User: The site I am looking at, on a putative restriction endonuclease from the thioautotrophic gill symbiont of Bathymodiolus azoricus, mixes basic and acidic side chains with exposed loop backbone. How can an antibody Fv satisfy so many polar groups without setting like charges against each other?

Target: MSTAQGNMADIVCDYGDFGLTVEVTMQGGQRQYETEGEPVTRHLAKVKRETDKPAYCFFIAPNINEACIAYFYGLHKINISYYGGKSTIVPLPLSIFLKNG

Starting Fv: VH: DVQLQESGPSLVKPSQTLSLTCSVTGDSVTSKRWSWIRKFPGNRLEYMGFVGYDGDTFYNPSLKSRISITRDTSKNQYYLDLNSVTTEDTATYYCANLNKDYWGQGTLVTVSA VL: DIVLTQSPATLSVTPGNSVSLSCRASQSVENKLHWYQQKSHESPRLLIKYASQLVSGIPSRFSGSGSGTDFTLSINSVETEDFGMYFCQQRETDLVTFGGGTKLEIK

Modelled complex:
Amino acid sequence: MSTAQGNMADIVCDYGDFGLTVEVTMQGGQRQYETEGEPVTRHLAKVKRETDKPAYCFFIAPNINEACIAYFYGLHKINISYYGGKSTIVPLPLSIFLKNG
Amino acid sequence: DVQLQESGPSLVKPSQTLSLTCSVTGDSVTSKRWSWIRKFPGNRLEYMGFVGYDGDTFYNPSLKSRISITRDTSKNQYYLDLNSVTTEDTATYYCANLNKDYWGQGTLVTVSA
Amino acid sequence: DIVLTQSPATLSVTPGNSVSLSCRASQSVENKLHWYQQKSHESPRLLIKYASQLVSGIPSRFSGSGSGTDFTLSINSVETEDFGMYFCQQRETDLVTFGGGTKLEIK
């Protein structure tokens, strides 16, 4: 497991059959898609290339902007050669991880 | 023990489609990115593209209008189709997985009238 | 496209001498630069991965250095089995590119 270094996802995990990236940002505003959409996708593509395995991403932020949701949904359905194929990026609002029972 | 073996015609006429097969033994065609790479006369290497573990593809933009890489999971094979070939497509073609350094032996395909 | 320029194109050497081969990238590839050997009638063989990591089974006379845009493959005390083509390759992007190669030949 590793933490992000500018050109890497915040957390990278290499499981036996797949890779996982985790991207955490406090960016929840109007520019979330502009600042995070492409970089998180590119970081995931790098993990796919380097591990030679399927890989998936959790995108965690206080709120998930609708543009990001639409972007990630499109990436899940459409093979984009620039990113090494389809990309599965699951948006997760931060409240899911801060919930207290 | 993983082995890759290219097969297909050694001679193709201009304007036809060059079609090659890579047979994979010892590993699954669904487990990795499987690539095609060619070497021209004069020792220039060109990466052509891959088919990935979920069937997604990447193609070298210089070939994108002419290239198709596909697979057949039941035969554990993947394929190269290169349309509208010219004599400039004469090369030795390799199937490969770069991360594990798996390579076939290479097959020379000559494009000639 | 990331262009890799290898020099020299041909390097003539007497066995026992040491040589260095250069690879220059048109933009930074970080450490995603790999070196291959290809002898006549053989498939390419990976020698060095990630600029400086010697692949298991490759003789220790091979070494790699560099980062970013400038990379070097060094062969200490060249042996007769080392003659052939040497290529650098970058994998910073999915569009893998190769250098033009250096032919290592007997002097």

Advisor: Each buried polar group needs a partner to replace the water it loses, so both charge and geometry matter. All structures and binding effects here are computed, not measured. HC and LC mark the binder's heavy and light chains, and numbering is sequential along each chain. Each mutant is compared with the template, the best design so far.

User: What happens with isoleucine in place of LC Glu30, which hydrogen-bonds to target Asn7 and forms a salt bridge with Lys46?

Advisor: The substitution is predicted to impair binding. No reliable bound arrangement emerges, but a hydrocarbon side chain can make neither polar contact, which probably explains the loss.

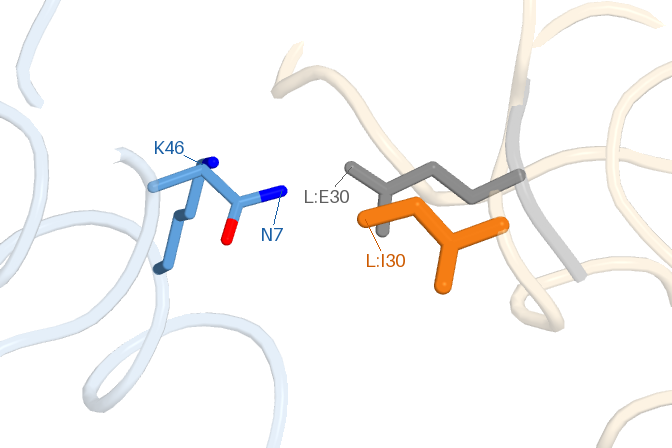
Isoleucine (orange) in place of LC Glu30 (gray), with target Asn7 and Lys46 (blue). The close-ups each come from a single predicted structure, whose polar contacts are dashed; the text goes by what most predictions agree on, which may be fewer bonds.

User: And arginine in place of the same LC Glu30?

Advisor: This mutant is a far poorer predicted binder, and its placement is uncertain. Isoleucine only removes the attraction to target Lys46, whereas arginine presumably adds repulsion.

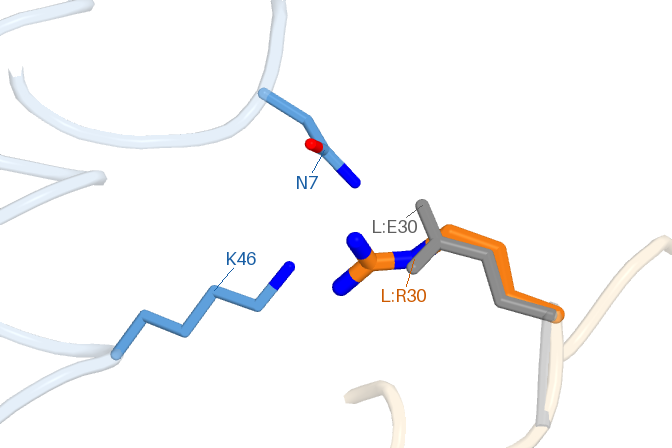
Arginine in place of LC Glu30, overlaid on the template's pose, with target Asn7 and Lys46.

User: LC Asp94 forms a salt bridge with target Arg49 and hydrogen-bonds to the Gly84 backbone. What does tyrosine in its place do?

Advisor: Predicted binding is about the same, so the template stays. The ring lies against target Lys48, Arg49, Tyr83 and Gly84, while hydrogen bonds shift around HC Arg33 and HC Asn99. The new contacts may roughly repay those lost.

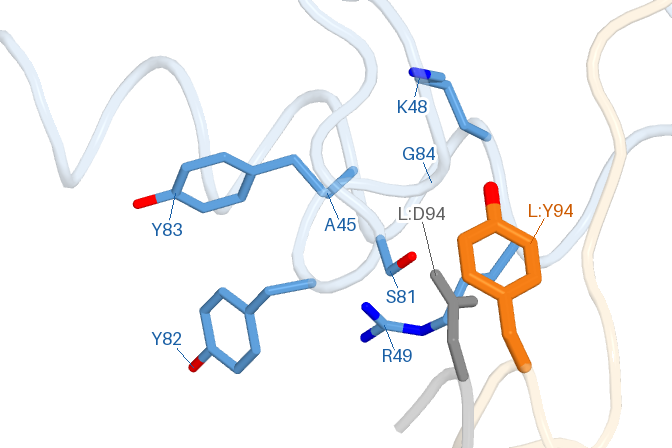
Tyrosine in place of LC Asp94, with target Lys48, Arg49, Tyr83 and Gly84.

User: HC Arg33 rests against target Lys48, and its backbone hydrogen-bonds to target Asp52. What about asparagine in its place?

Advisor: The modelled interface deteriorates sharply, leaving no dependable picture of the complex. Asparagine could in principle keep a backbone bond, so the loss probably reflects arginine's reach or charge.

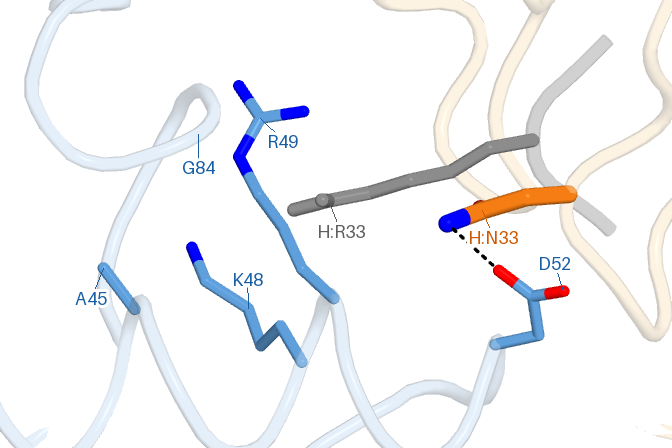
Asparagine in place of HC Arg33, with target Lys48, Arg49 and Asp52.

User: HC Asn99 hydrogen-bonds to the backbone of target Arg49 and touches Asp52. How does aspartate in its place fare?

Advisor: It is predicted to impair binding severely, and its contacts cannot be assigned with confidence. Although similar in shape, aspartate lacks the amide's hydrogen-bond donor and would bring negative charge beside target Asp52. Either could be responsible.

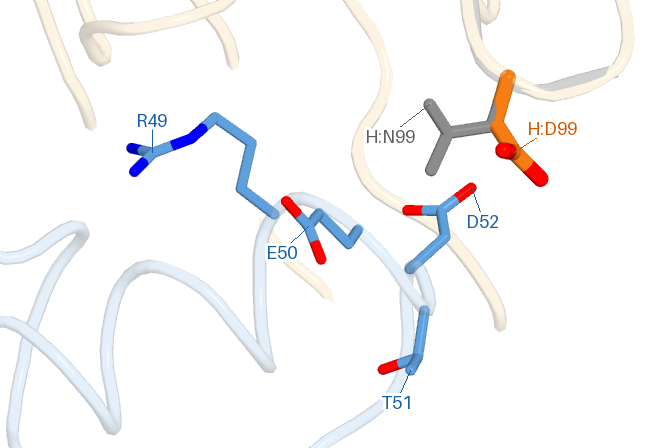
Aspartate in place of HC Asn99, overlaid on the template's pose, with target Arg49 through Asp52.

User: Back beside target Lys48 and Asp52, what about valine in place of HC Arg33?

Advisor: The result is a much poorer predicted binder with no trustworthy docking geometry. Both a polar and a nonpolar short replacement fall well behind, suggesting a need for length, positive charge or both.

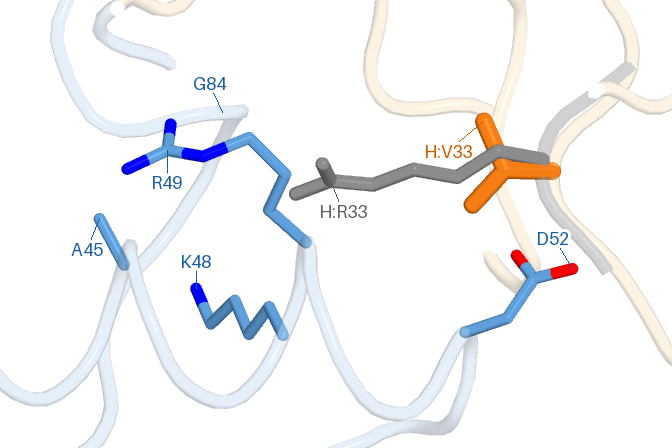
Valine in place of HC Arg33, overlaid on the template's pose, with target Lys48, Arg49 and Asp52.

User: LC Arg91 only grazes target Arg49. What follows from tryptophan in its place?

Advisor: The modelled interface holds level, and the substitution is not kept. The indole lies against target Arg49 and Glu50, but HC Asn99 loses its bond to the Arg49 backbone. These effects may cancel.

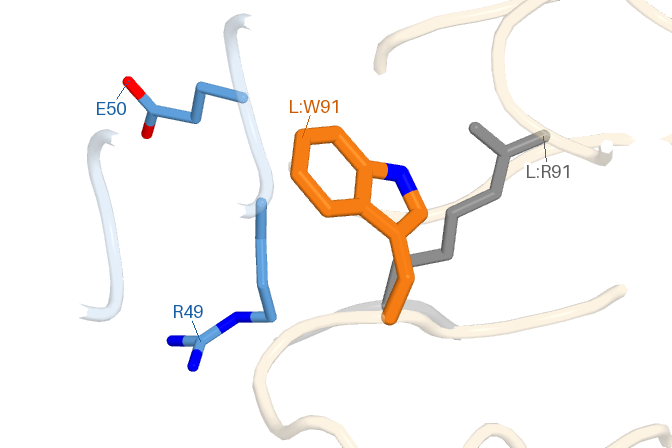
Tryptophan in place of LC Arg91, with target Arg49 and Glu50.

User: What about asparagine in place of LC Asp94, the partner of target Arg49 and Gly84?

Advisor: This is predicted to improve binding, and the mutant becomes the template. Asparagine rests on target Arg49 and hydrogen-bonds to the Tyr82 backbone. Elsewhere, HC Phe50 meets target Gly84, the HC Thr57 backbone bonds to target Asn79, and LC Lys32 settles against target Glu50. As with tyrosine, the salt bridge seems dispensable, and an amide that can donate hydrogen bonds may suit the nearby backbone better.

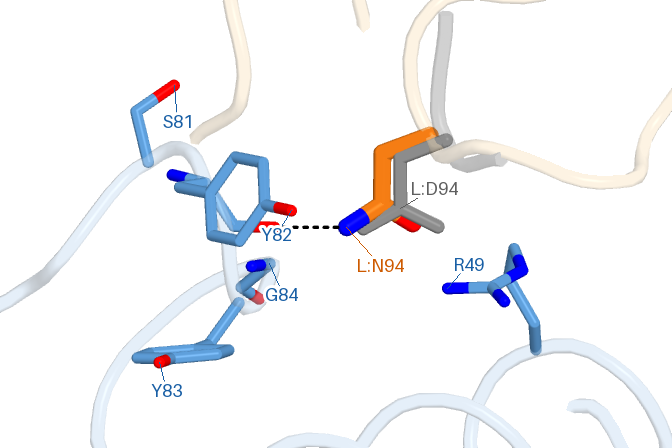
Asparagine in place of LC Asp94, with target Arg49, Tyr82 and Gly84.

User: HC Phe58 leans on target Ser81. What does proline in its place do?

Advisor: The modelled interface deteriorates. Proline touches target Ser81 and Gly84, but neighbouring HC Thr57 loses its backbone bond to target Asn79. Proline's constrained ring may distort this stretch of the binder.

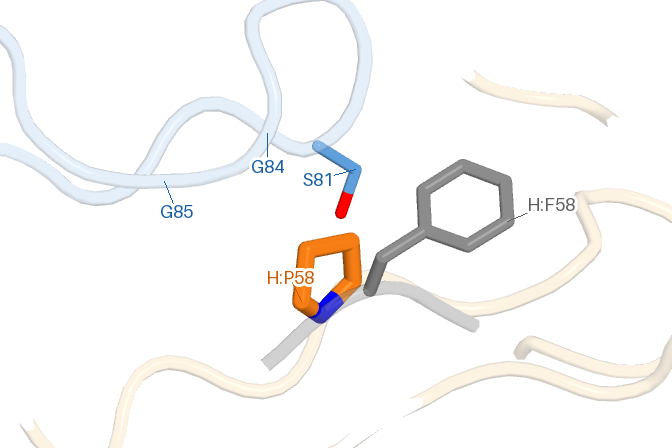
Proline in place of HC Phe58, with target Ser81, Gly84 and Gly85.

User: HC Tyr53 covers target Asp52, Lys53 and Pro54 and hydrogen-bonds to the Lys53 backbone. And with serine in its place?

Advisor: That mutant is a poorer predicted binder. Serine bonds to the backbone of target Asp52 but gives up the ring's packing, and several contacts elsewhere rearrange. It is probably too small to cover this loop.

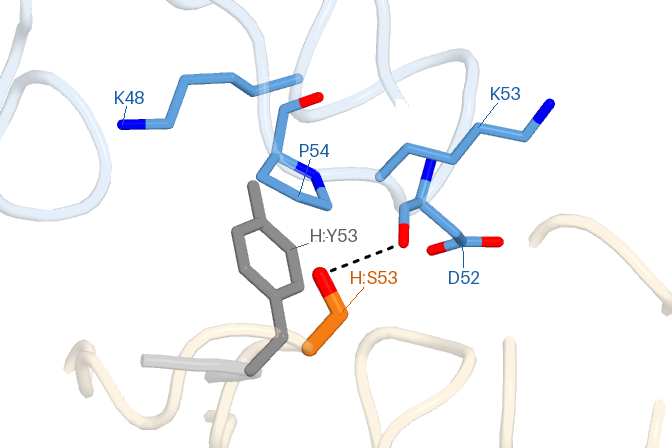
Serine in place of HC Tyr53, with target Asp52, Lys53 and Pro54.

User: What about alanine in place of HC Phe58, against target Ser81?

Advisor: The modelled interface improves, and alanine joins LC Asn94 in the template. It still touches target Ser81, which now hydrogen-bonds to the HC Tyr59 backbone, while LC Asn94 trades packing for a hydrogen bond with target Arg49. A small side chain plausibly lets the backbone approach without proline's constraints.

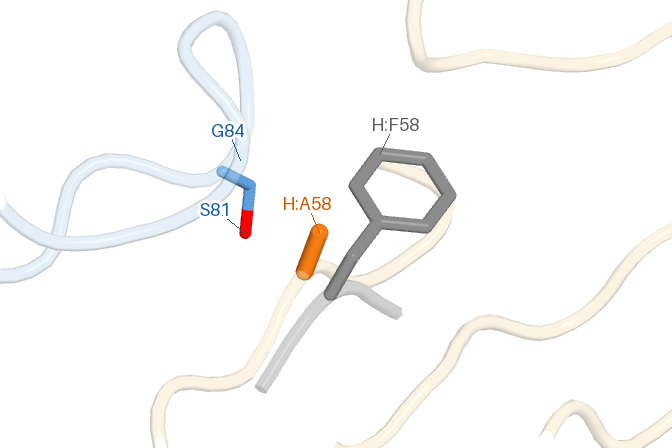
Alanine in place of HC Phe58, with target Ser81 and Gly84.

User: HC Tyr59 binds target Ser81 through its own backbone. What happens with serine in place of this tyrosine?

Advisor: The substitution is predicted to impair binding. The backbone bond survives, and HC Arg33 shifts from target Lys48 to Arg49, but the contacts offer no clear explanation.

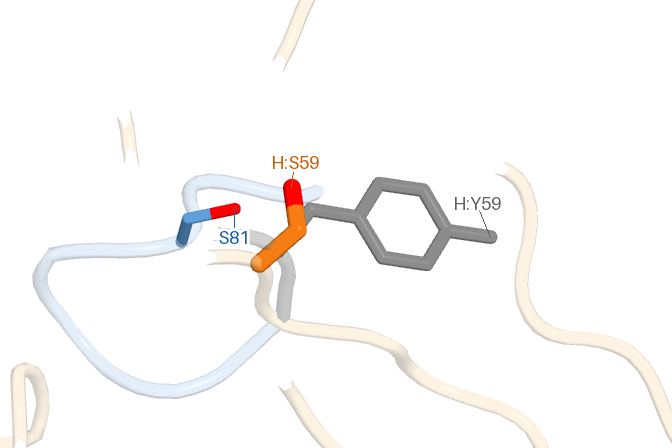
Serine in place of HC Tyr59, with target Ser81.

User: HC Lys32 sits against target Asp52. How does aspartate in its place fare?

Advisor: It gives a far poorer predicted binder that cannot be placed reliably. As at HC position 99, repulsion from target Asp52 is a likely cause.

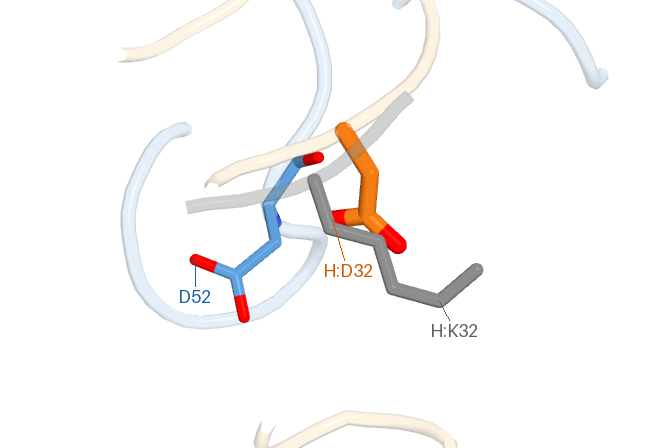
Aspartate in place of HC Lys32, with target Asp52.

User: In this template, the LC Arg91 backbone hydrogen-bonds to target Arg49. What about glutamine in place of LC Arg91?

Advisor: Here the modelled interface deteriorates. Glutamine keeps that bond and adds packing against target Arg49, so the contacts do not account for the result. Charge alone is a doubtful explanation, since uncharged tryptophan is tolerated in the starting design.

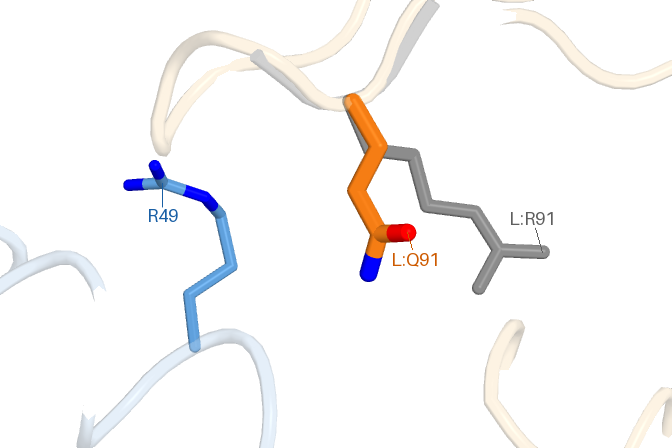
Glutamine in place of LC Arg91, with target Arg49.

User: LC Thr93 makes only glancing contact with target Arg49. What does tyrosine in its place do?

Advisor: It is predicted to impair binding. The ring merely brushes target Arg49 and Tyr82, so the added bulk gains little contact, though the source of the penalty is unclear.

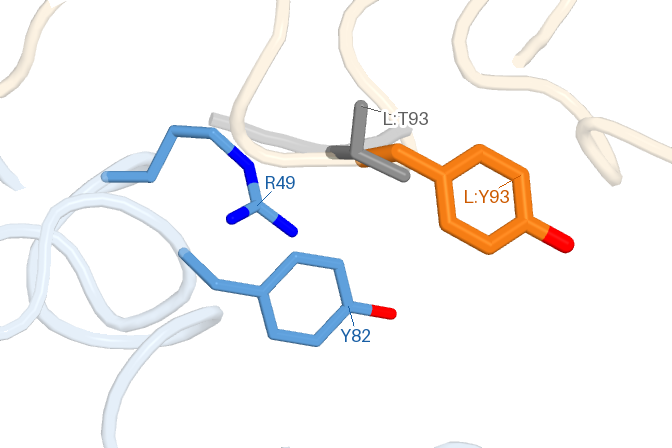
Tyrosine in place of LC Thr93, with target Arg49 and Tyr82.

User: And histidine in place of HC Tyr53, over target Asp52, Lys53 and Pro54?

Advisor: This mutant is a better predicted binder and becomes the template. Histidine preserves the packing and the bond to the target Lys53 backbone, and adds hydrogen bonds to the side chain and backbone of Asp52. HC Arg33 also closes on target Asp52, and HC Asn99 bonds to the target Glu50 backbone. A compact polar ring seems to supply both the coverage serine lacks and bonds tyrosine misses.

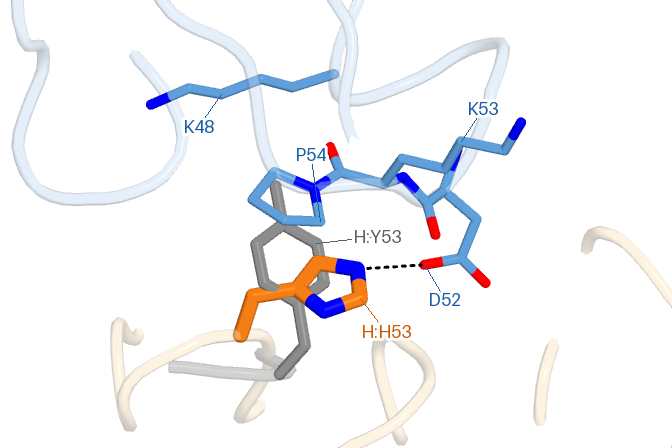
Histidine in place of HC Tyr53, with target Asp52, Lys53 and Pro54.

User: What about histidine in place of HC Tyr59, whose backbone meets target Ser81?

Advisor: Predicted binding is essentially unchanged, so tyrosine stays. The backbone bond persists. Given the result with serine, a ring here may help support the binder's local structure.

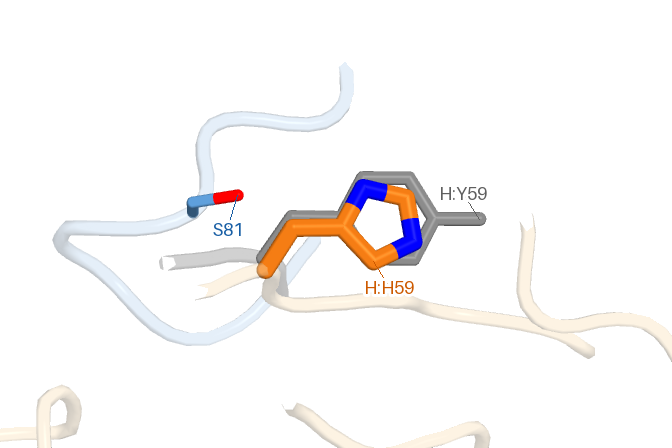
Histidine in place of HC Tyr59, with target Ser81.

User: HC Asp56 touches target Gly85 and holds Lys86 through a salt bridge and a hydrogen bond to its backbone. What follows from glutamate in place of HC Asp56?

Advisor: The modelled interface deteriorates. Glutamate still touches target Gly85 but leaves Lys86 to pair with Lys48. That lysine now lies near the positive HC Arg33, and HC His53 loses its bond to the target Lys53 backbone. The extra methylene apparently puts the same charge in a less useful spot.

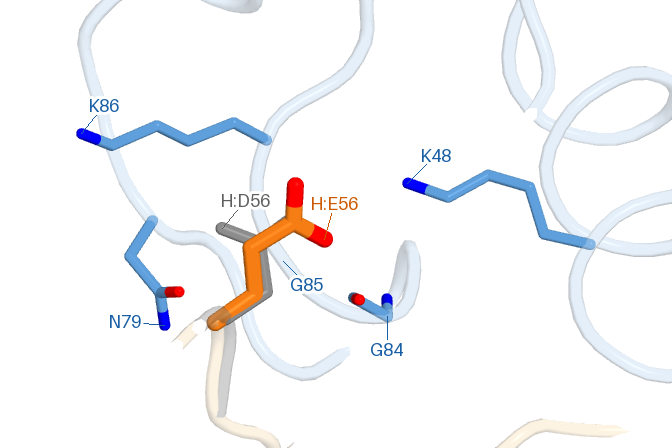
Glutamate in place of HC Asp56, with target Lys48, Gly85 and Lys86.

User: Which design comes out best overall?

Advisor: The one with asparagine in place of LC Asp94, alanine in place of HC Phe58 and histidine in place of HC Tyr53. It is a far better predicted binder than the start, with a confidently modelled interface.

Its sequence: VH: DVQLQESGPSLVKPSQTLSLTCSVTGDSVTSKRWSWIRKFPGNRLEYMGFVGHDGDTAYNPSLKSRISITRDTSKNQYYLDLNSVTTEDTATYYCANLNKDYWGQGTLVTVSA VL: DIVLTQSPATLSVTPGNSVSLSCRASQSVENKLHWYQQKSHESPRLLIKYASQLVSGIPSRFSGSGSGTDFTLSINSVETEDFGMYFCQQRETNLVTFGGGTKLEIK

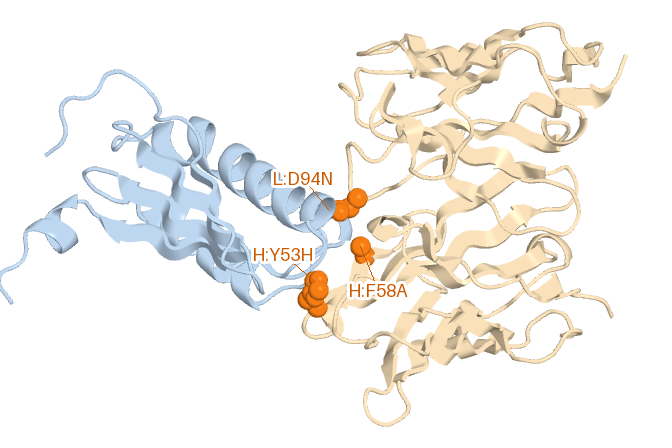
The whole final complex, with the target pale blue, the binder pale orange and the substituted side chains as orange spheres.

User: So what does this target want from a binder?

Advisor: The predictions favor surrounding target Asp52 with positive or neutral polar side chains: lysine at HC 32, a long arginine at HC 33, a hydrogen-bonding ring at HC 53 and an amide at HC 99. HC Asn97 also bonds to Asp52, though no mutant tests it. Acids are favored at LC 30, facing target Lys46, and at HC 56, where the shorter aspartate fits target Lys86.

Along target Asn79 to Gly84, the models prefer a close approach with hydrogen bonds involving backbone, helped by a small alanine at HC 58 and a neutral amide at LC 94. They also prefer keeping a ring at HC 59.

They disfavor acids at HC 32 or 99, short side chains at HC 33, serine at HC 53 or 59, proline at HC 58, and removing or reversing the charge at LC 30. Near target Arg49, glutamine at LC 91 and tyrosine at LC 93 are also disfavored, and large rings there bring no predicted gain. Well-placed hydrogen bonds appear to serve this site better than added bulk.